The target is a flavin reductase from Atopobiaceae. The site considered here is formed mostly by loops and helices and presents basic, aromatic and aliphatic side chains to a 73-residue minibinder.

Target sequence: MKKIVFIIGSGRKNSFNKTLSQVAAKALEGKAEIEVVDVLDVPLLNQDEEFPAPEGVQKVRDAVMAADGVWLFTPEYNYSIPGTVKNILDWLSRPLTSDYEKKSETAIAGKVVTASGVGGRNKTAGSLAVVKQQFLALHTKPVEPFNGFSLPVTAWTEGTWEPEPEVHEAIAQQAEDFLAAL

Starting binder: VREFFDSEAEYDAFEALVERGREALERGDSLAAVDAFLEALDLGELQRVRENFQREQGNQPDPEDILEAIEEL

Co-folded model of the target and the binder:
């Protein structure tokens, strides 16, 4: 069975991007094993403290290296990616060892990756564009489209979201395409 | 929407801020629009709506999303 790592860019409990990831998890049920990594366990990158890697960093690296693919679910904060997403991608860009002969090896290079997001009326287009640029810079194999969605007005007025049939359909198609590329 | 306020004066302040935000949008000043709309959502019993926006979009939410939510109230 294929193994997929989920990275959820909002660390807060019950975020809407966590809800979006659960739609994807349902579409993958019985087709892939899913491991959700905790972005809040990853300290800010500091090159003075790169080796040995902090425990939270090593956990993420181990999960990504063991995975066939990575699926990132991200909000758009202030028209860009959250600090948590940038930080985990920065760590994943770093060499696994201080050994000069192996400095090009990273946990995420060569991995099949995809991304989705839900947010305001621009459907996380800004944050997903940054994610695409980051995925290419990290030498991954992106599977597009990266589906972005807008929240209904009830998310703002009531704090609630029930994913619409169109969200389920788009995520199910993305999951099918993602699995086929693994 | 009047039911979210304890007084006519507070409601009048809310409406003035919303109108200020609409005027800012008409002139293309998105930062001024966001400031006005978020200040309006600080009045009465609307802080949870403000929190929902800032939690999901950061400190500078899309002012057209905010206006749409205000009009739905």
């Amino acid at each position: 069975m294929k193994k997929i790592v989920f990275i959820i860019g909002s660390g807060r409990k019950n975020s809407f991007n966590k809800t979006l990831s659960q739609v994807a998890a349902k579409a993958l049920e019985g087709k892939a094993e899913i491991e959700v990594v905790d972005v809040l366990d990853v300290p800010l990158l500091n090159q003075d403290e790169e080796f040995p890697a902090p425990e939270g960093v090593q956990k993420v690296r181990d999960a990504v290296m063991a995975a066939d693919g990575v699926w990132l679910f991200t909000p758009e904060y202030n028209y860009s990616i959250p600090g948590t997403v940038k930080n985990i991608l920065d760590w994943l860009s770093r060499p696994l060892t201080s050994d000069y002969e192996k400095k090009s090896e990273t946990a995420i290079a060569g991995k099949v990756v995809t991304a989705s997001g839900v947010g305001g009326r621009n459907k996380t287009a800004g944050s997903l564009a940054v994610v695409k640029q980051q995925f290419l810079a990290l030498h991954t194999k992106p599977v597009e489209p990266f589906n972005g969605f807008s929240l209904p007005v009830t998310a703002w007025t009531e704090g609630t979201w029930e994913p619409e049939p169109e969200v389920h359909e788009a995520i199910a198609q993305q999951a099918e395409d993602f699995l086929a590329a693994l | 929407v009047r039911e979210f306020f304890d007084s006519e004066a507070e409601y009048d302040a809310f409406e003035a801020l919303v109108e200020r935000g609409r005027e800012a949008l008409e002139r293309g000043d998105s930062l001024a629009a966001v400031d006005a709309f978020l200040e309006a959502l600080d009045l009465g019993e609307l802080q949870r709506v403000r929190e929902n926006f800032q939690r999901e979009q950061g400190n500078q939410p899309d002012p057209e999303d905010i206006l749409e939510a205000i009009e739905e109230l």

All structures and shifts in binding described here are computed, and none is confirmed by measurement.

At the start, the binder's helix 3 lies against the target's Trp156 and Arg12, the following loop hydrogen-bonds to target Asn78 and Tyr79, and helix 4 sets acidic side chains around target Arg121. Each round alters the best binder so far, the incumbent, and is judged against it.

In the Arg55→Asn + Glu64→Leu variant of round 1, the binder's predicted hold is stronger. Asn55 still touches the target's Arg12 but no longer brings a like charge near it, which probably relieves repulsion. Leu64 gives up a salt bridge to target Arg121 while keeping the packing and backbone hydrogen bond, and binder Glu56 gains a hydrogen bond to target Asn17. Both changes carry forward.

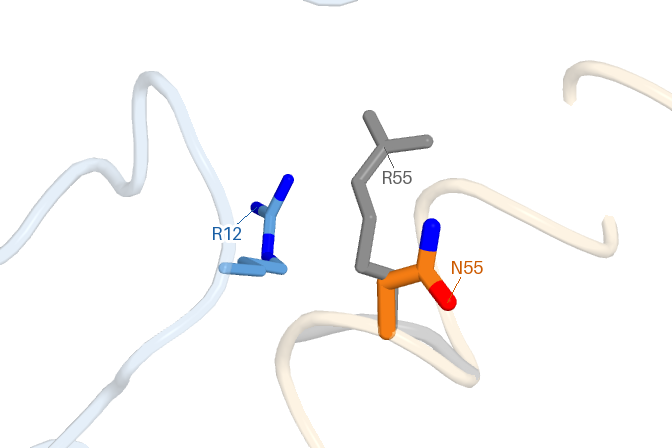
Arg55→Asn beside target Arg12, with the old side chain gray, the new one orange and the target blue. Here and below, any dashes link polar atoms that lie close in one sampled model; the discussion ignores those that don't recur across predictions.

If you make Asn55→Asp + Gln60→Asn + Leu64→Gln in round 2, predicted binding drops sharply. Asp55 gains a salt bridge to target Arg12, and Gln64 keeps leucine's contacts. However, position 60 trades backbone hydrogen bonds to target Asn78 and Tyr79 for a bond to Asn78 alone, and binder Glu56 releases target Asn17. The new ion pair apparently cannot compensate.

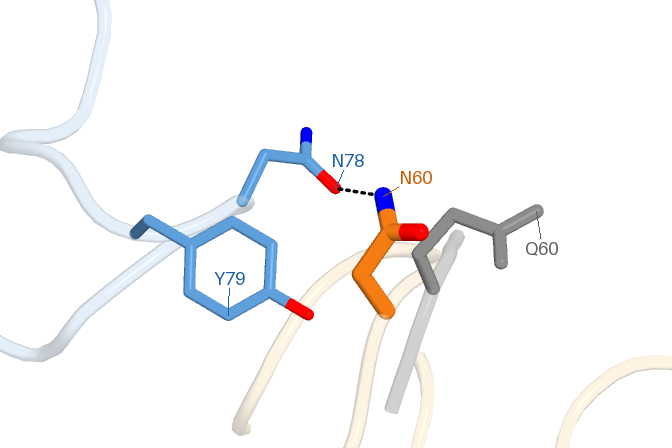
Gln60→Asn with target Asn78 and Tyr79.

The modelled interface after round 3, Glu56→Arg + Leu64→Phe, is far less stable, and the binder has no reliable placement. Glu56 ordinarily pairs with the target's Arg12 and nestles against its Phe16, Leu151 and Trp156. Reversing that charge is a likely cause, although the bulkier Phe64 may contribute.

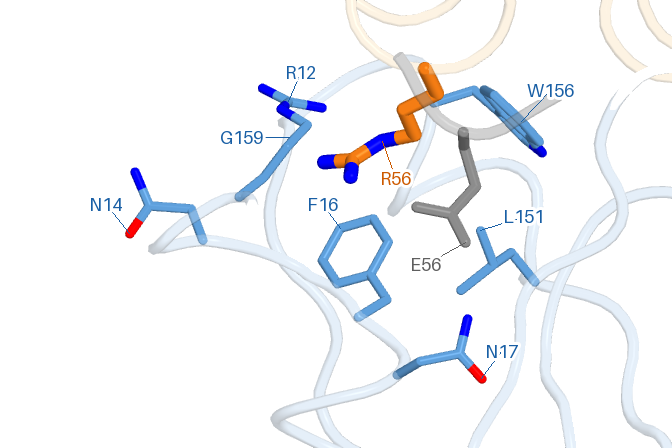
Glu56→Arg among target Arg12, Phe16, Leu151 and Trp156.

Round 4, Glu45→Ser + Phe53→Met + Glu72→Ala, strengthens the predicted hold and supplies the new incumbent. Position 45 makes no lasting contact either way, while Met53 and Ala72 inherit the packing on target Trp156 and Val153, respectively. The binder's Gln57, Glu68 and Ala69 settle against the target's Gly120, Val153 and Trp156. Flexible methionine may let the helices seat more closely than a rigid ring does, but its effect is not isolated.

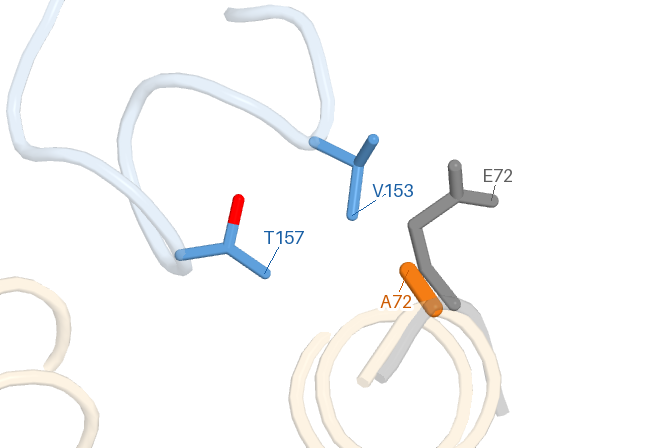
Glu72→Ala near target Val153 and Thr157.

With Glu26→Ala + Val49→Ile + Ala69→Thr in round 5, computed binding goes down. Ile49 reaches target Trp156 and Thr157, which valine only grazes, and Thr69 stays on Trp156, but binder Ala72 leaves target Val153. Position 26, in helix 1, has no steady partner on the target. These contacts do not clearly explain the loss.

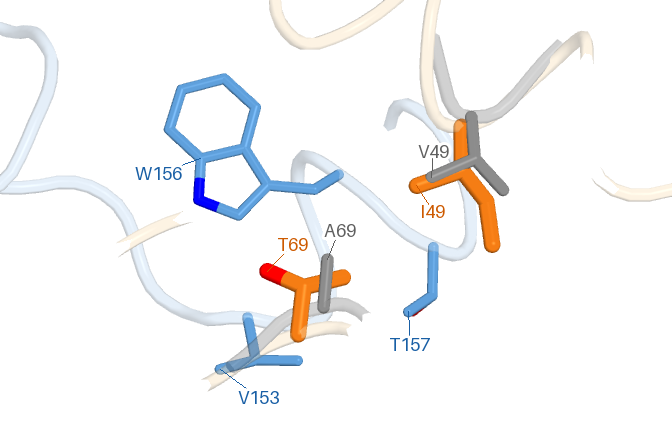
Ala69→Thr + Val49→Ile around target Val153, Trp156 and Thr157.

After Met53→Phe + Asn59→Ala in round 6, the interface is predicted to be less stable. Ala59 preserves the backbone hydrogen bond to target Asn78, and Phe53 still meets target Trp156. Binder Val49 picks up target Thr157, but Gln57 and Ala69 lose the packing gained in round 4, consistent with a better fit for methionine.

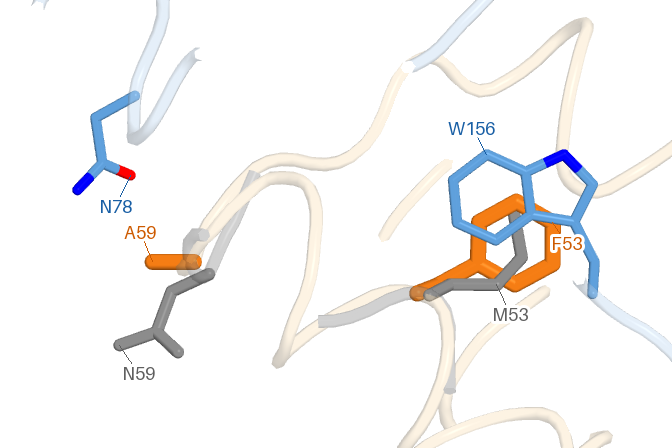
Met53→Phe + Asn59→Ala with target Asn78 and Trp156.

In round 7, the Glu26→Ala + Met53→Phe + Leu64→Gln variant has a weaker expected hold. Contacts at the changed positions are as before, yet binder Gln57 again parts from target Gly120. The recurrence suggests that phenylalanine at 53 shifts the end of helix 3.

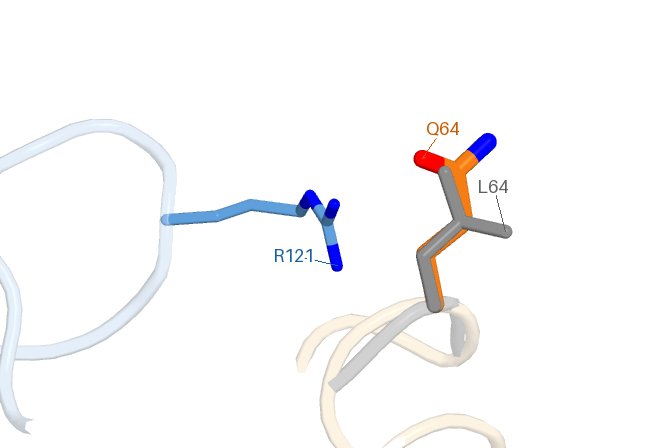
Leu64→Gln beside target Arg121.

Make Asn55→Tyr + Asp65→Glu + Glu68→Asp, as round 8 does, and predicted binding falls steeply, leaving no trustworthy pose. In the incumbent, Asp65 and Glu68 both form salt bridges with target Arg121. Their charges are conserved, so the trouble may lie in their altered reach, or in a large tyrosine beside target Arg12.

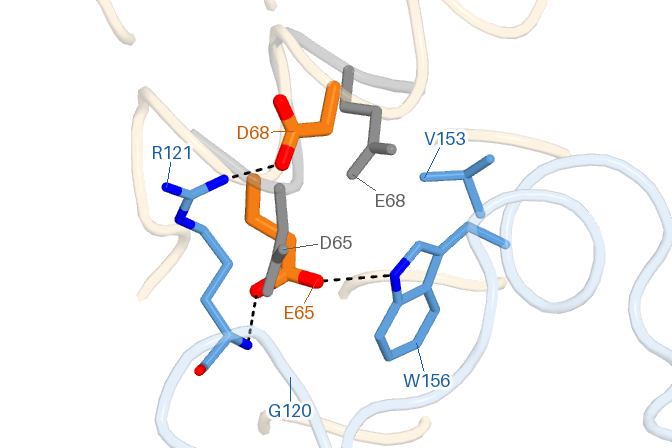
Asp65→Glu + Glu68→Asp near target Gly120, Arg121 and Val153.

The computed interface after round 9, Met53→Phe + Ala69→Thr, is much less stable, and its geometry is uncertain. Both positions touch target Trp156 in the incumbent, so adding a ring and a branched side chain together may crowd the indole.

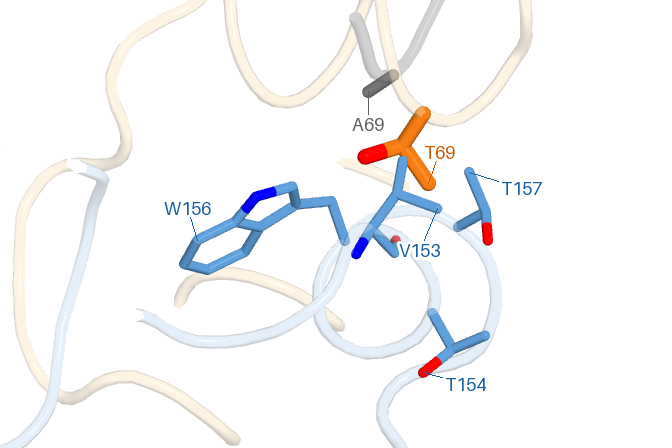
Ala69→Thr, overlaid on the earlier pose, near target Val153 and Trp156.

In the Val49→Ile + Asn55→Asp + Asp62→Gly variant of round 10, the predicted hold is far weaker. No dependable complex is available to inspect. Glycine removes a side chain at a position that rests on target Arg121 and may loosen the binder's loop, though Asp55 also appears in the setback of round 2.

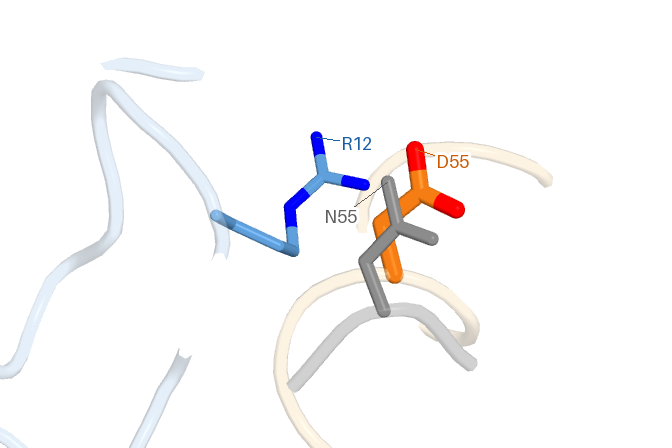
Asn55→Asp beside target Arg12.

If you make Gln60→Leu + Leu64→Glu in round 11, modelled binding goes down greatly and the docking becomes unclear. Glu64 could in principle restore the original salt bridge to target Arg121. Either leucine suits that spot better, or replacing binder Gln60 disturbs its backbone bonds to target Asn78 and Tyr79, or both.

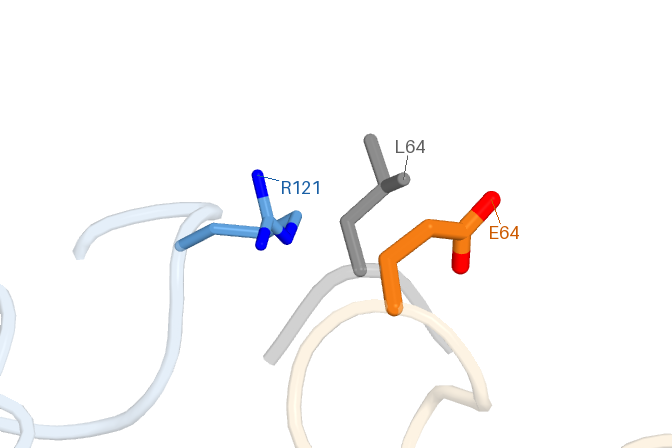
Leu64→Glu beside target Arg121.

The interface after round 12, Val49→Ile + Asn59→Ala + Ala69→Thr, is predicted to be more stable, and this variant becomes the incumbent. Ile49 turns a glancing contact into packing on target Trp156 and Thr157, Thr69 stays against Trp156, and Ala59 retains its backbone bond to target Asn78. Meanwhile the binder's Asn55, Gln57 and Gln60 lose contacts with the target's Arg12, Trp156 and Asn78, respectively.

Each of these changes has already appeared in a losing combination. Round 5 differs only in carrying Glu26→Ala instead of Asn59→Ala, so the worth of a change evidently depends on its company.

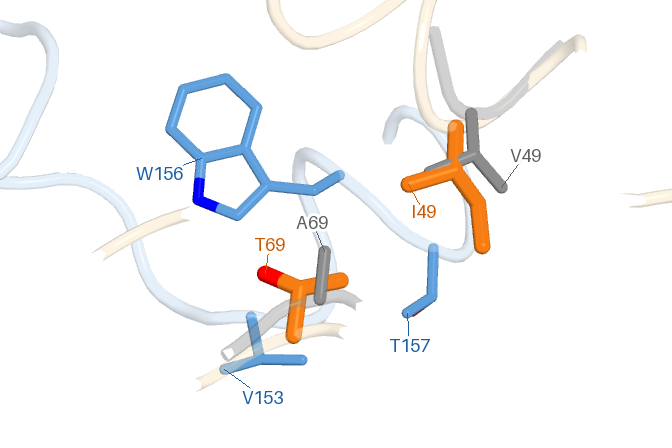
Ala69→Thr + Val49→Ile with target Val153, Trp156 and Thr157.

Round 13, Ala59→Asn + Leu64→Gln + Glu68→Tyr, greatly weakens the computed hold. Asn59 keeps its backbone bond, but the arrangement around target Arg121 unravels: Gln64 disengages, Tyr68 offers packing in place of a salt bridge, binder Asp65 loses its salt bridge, and binder Asp62 its packing. Binder Gln57 also leaves target Gly120. Renewed contact between binder Ala72 and target Val153 seems little compensation.

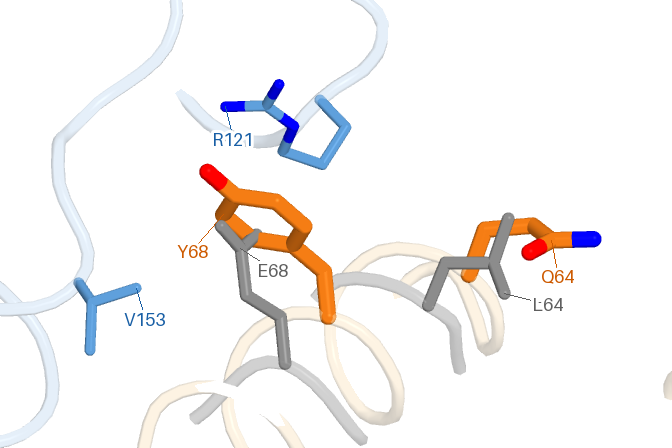
Glu68→Tyr + Leu64→Gln with target Arg121 and Val153.

With Ile49→Arg + Ala59→Ser in round 14, predicted binding drops a long way, and no convincing pose emerges. A long, charged arginine is probably a poor substitute for isoleucine against target Trp156 and Thr157, though serine's effect on the loop cannot be separated.

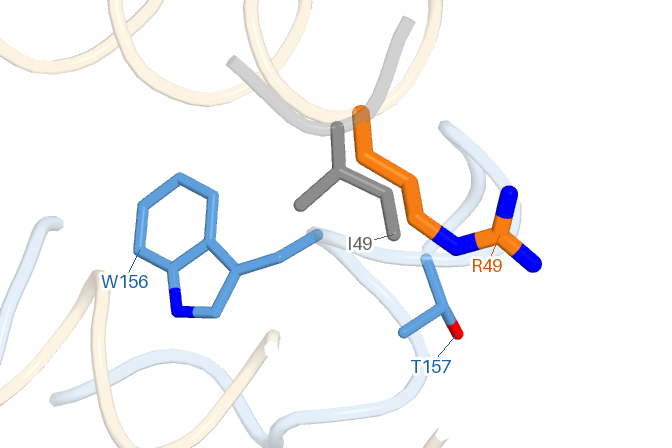
Ile49→Arg near target Trp156 and Thr157.

After Glu56→Leu + Ala59→Ser + Asp65→Arg in round 15, the modelled interface is far less stable and cannot be placed reliably. Leu56 cannot pair with target Arg12, and Arg65 puts a positive charge where aspartate engages target Arg121. Losing both ion pairs is a plausible explanation.

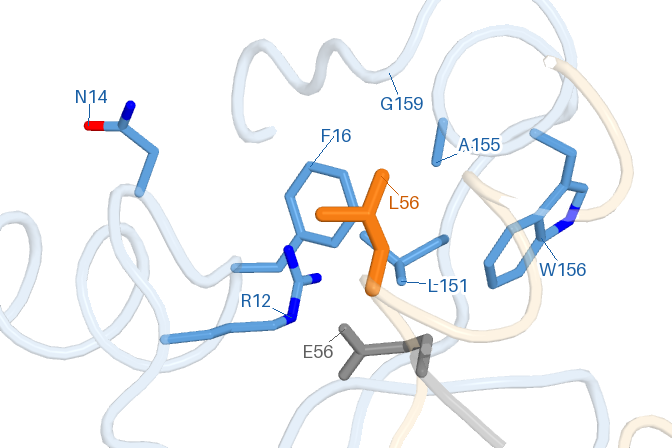
Glu56→Leu, overlaid on the earlier pose, among target Arg12, Phe16, Leu151 and Trp156.

In the Arg48→Ile + Asn52→Ser + Asp65→Glu variant of round 16, the expected hold is much weaker, with the binding mode unresolved. The incumbent's Arg48 only brushes the target, whereas Asn52 lies on target Trp156 and hydrogen-bonds to its backbone. Serine may be too short for that role, and Glu65 too long for its place at target Arg121.

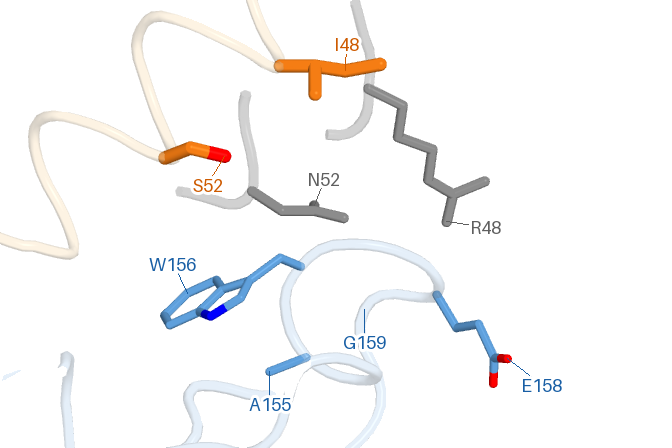
Asn52→Ser + Arg48→Ile, overlaid on the earlier pose, near target Trp156 and Glu158.

If you make Gln57→Glu + Pro61→Glu + Leu64→Phe in round 17, computed binding falls heavily and the pose is again doubtful. Glu57 would put a charge where glutamine fits against target Gly120. Pro61 scarcely meets target Tyr79 but may stiffen the binder's loop, and Phe64 may fit target Arg121 less well than leucine.

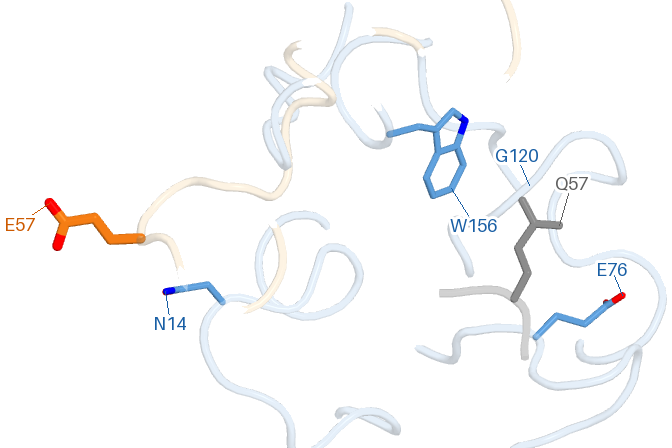
Gln57→Glu, overlaid on the earlier pose, near target Glu76, Gly120 and Trp156.

The interface after round 18, Met53→Trp + Ala59→Tyr + Gln60→Val, is predicted to be far less stable, with no well-defined arrangement. Tryptophan may crowd the target's Trp156, while bulky tyrosine and branched valine could distort the backbone that bonds to target Asn78 and Tyr79.

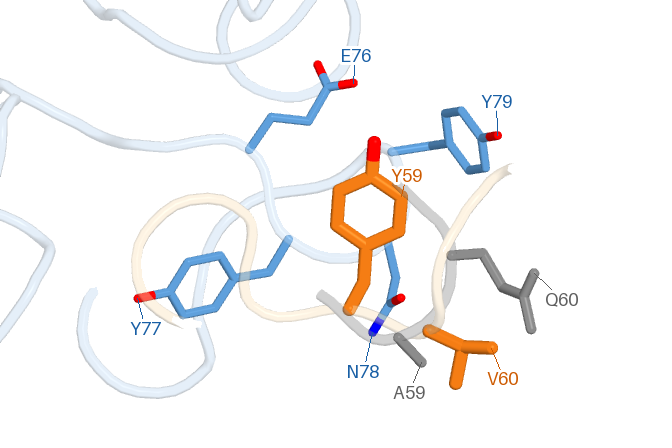
Ala59→Tyr + Gln60→Val along target Glu76, Tyr77, Asn78 and Tyr79.

The best design overall is that of round 12, predicted to bind far better than the start and with a confidently modelled interface. It carries Glu45→Ser + Val49→Ile + Phe53→Met + Arg55→Asn + Asn59→Ala + Glu64→Leu + Ala69→Thr + Glu72→Ala.

Final binder: VREFFDSEAEYDAFEALVERGREALERGDSLAAVDAFLEALDLGSLQRIRENMQNEQGAQPDPLDILETIEAL

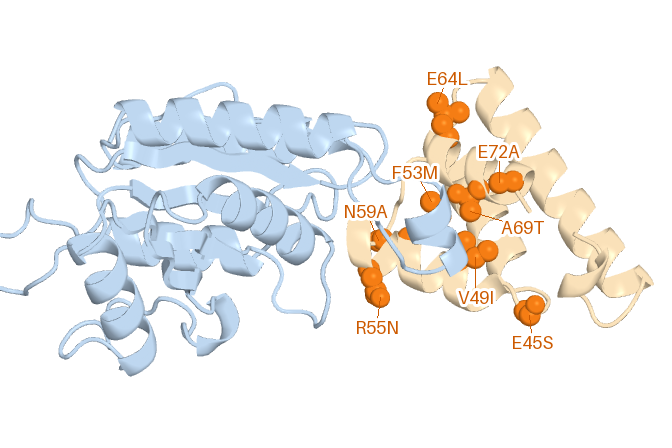
The final complex, with the target pale blue, the binder pale orange and side chains that differ from the start as orange spheres.

Because every round combines changes, preferences at single positions remain inferences. The predictions favor enclosing the target's Trp156 with medium-sized side chains: hydrophobic Ile49 and Met53, Thr69, and hydrogen-bonding Asn52. They favor acids facing the target's arginines, with binder Glu56 at Arg12 and binder Asp62, Asp65 and Glu68 around Arg121, supported by a neutral residue at 55 and leucine at 64. Between these anchors, the binder's Gln57, Ala59 and Gln60 offer their backbone to target Asn78 and Tyr79. The predictions disfavor positive charges facing either arginine, aromatic bulk at binder positions 53 and 64, altered lengths for the acids at 65 and 68, and changes likely to reshape the connecting loop.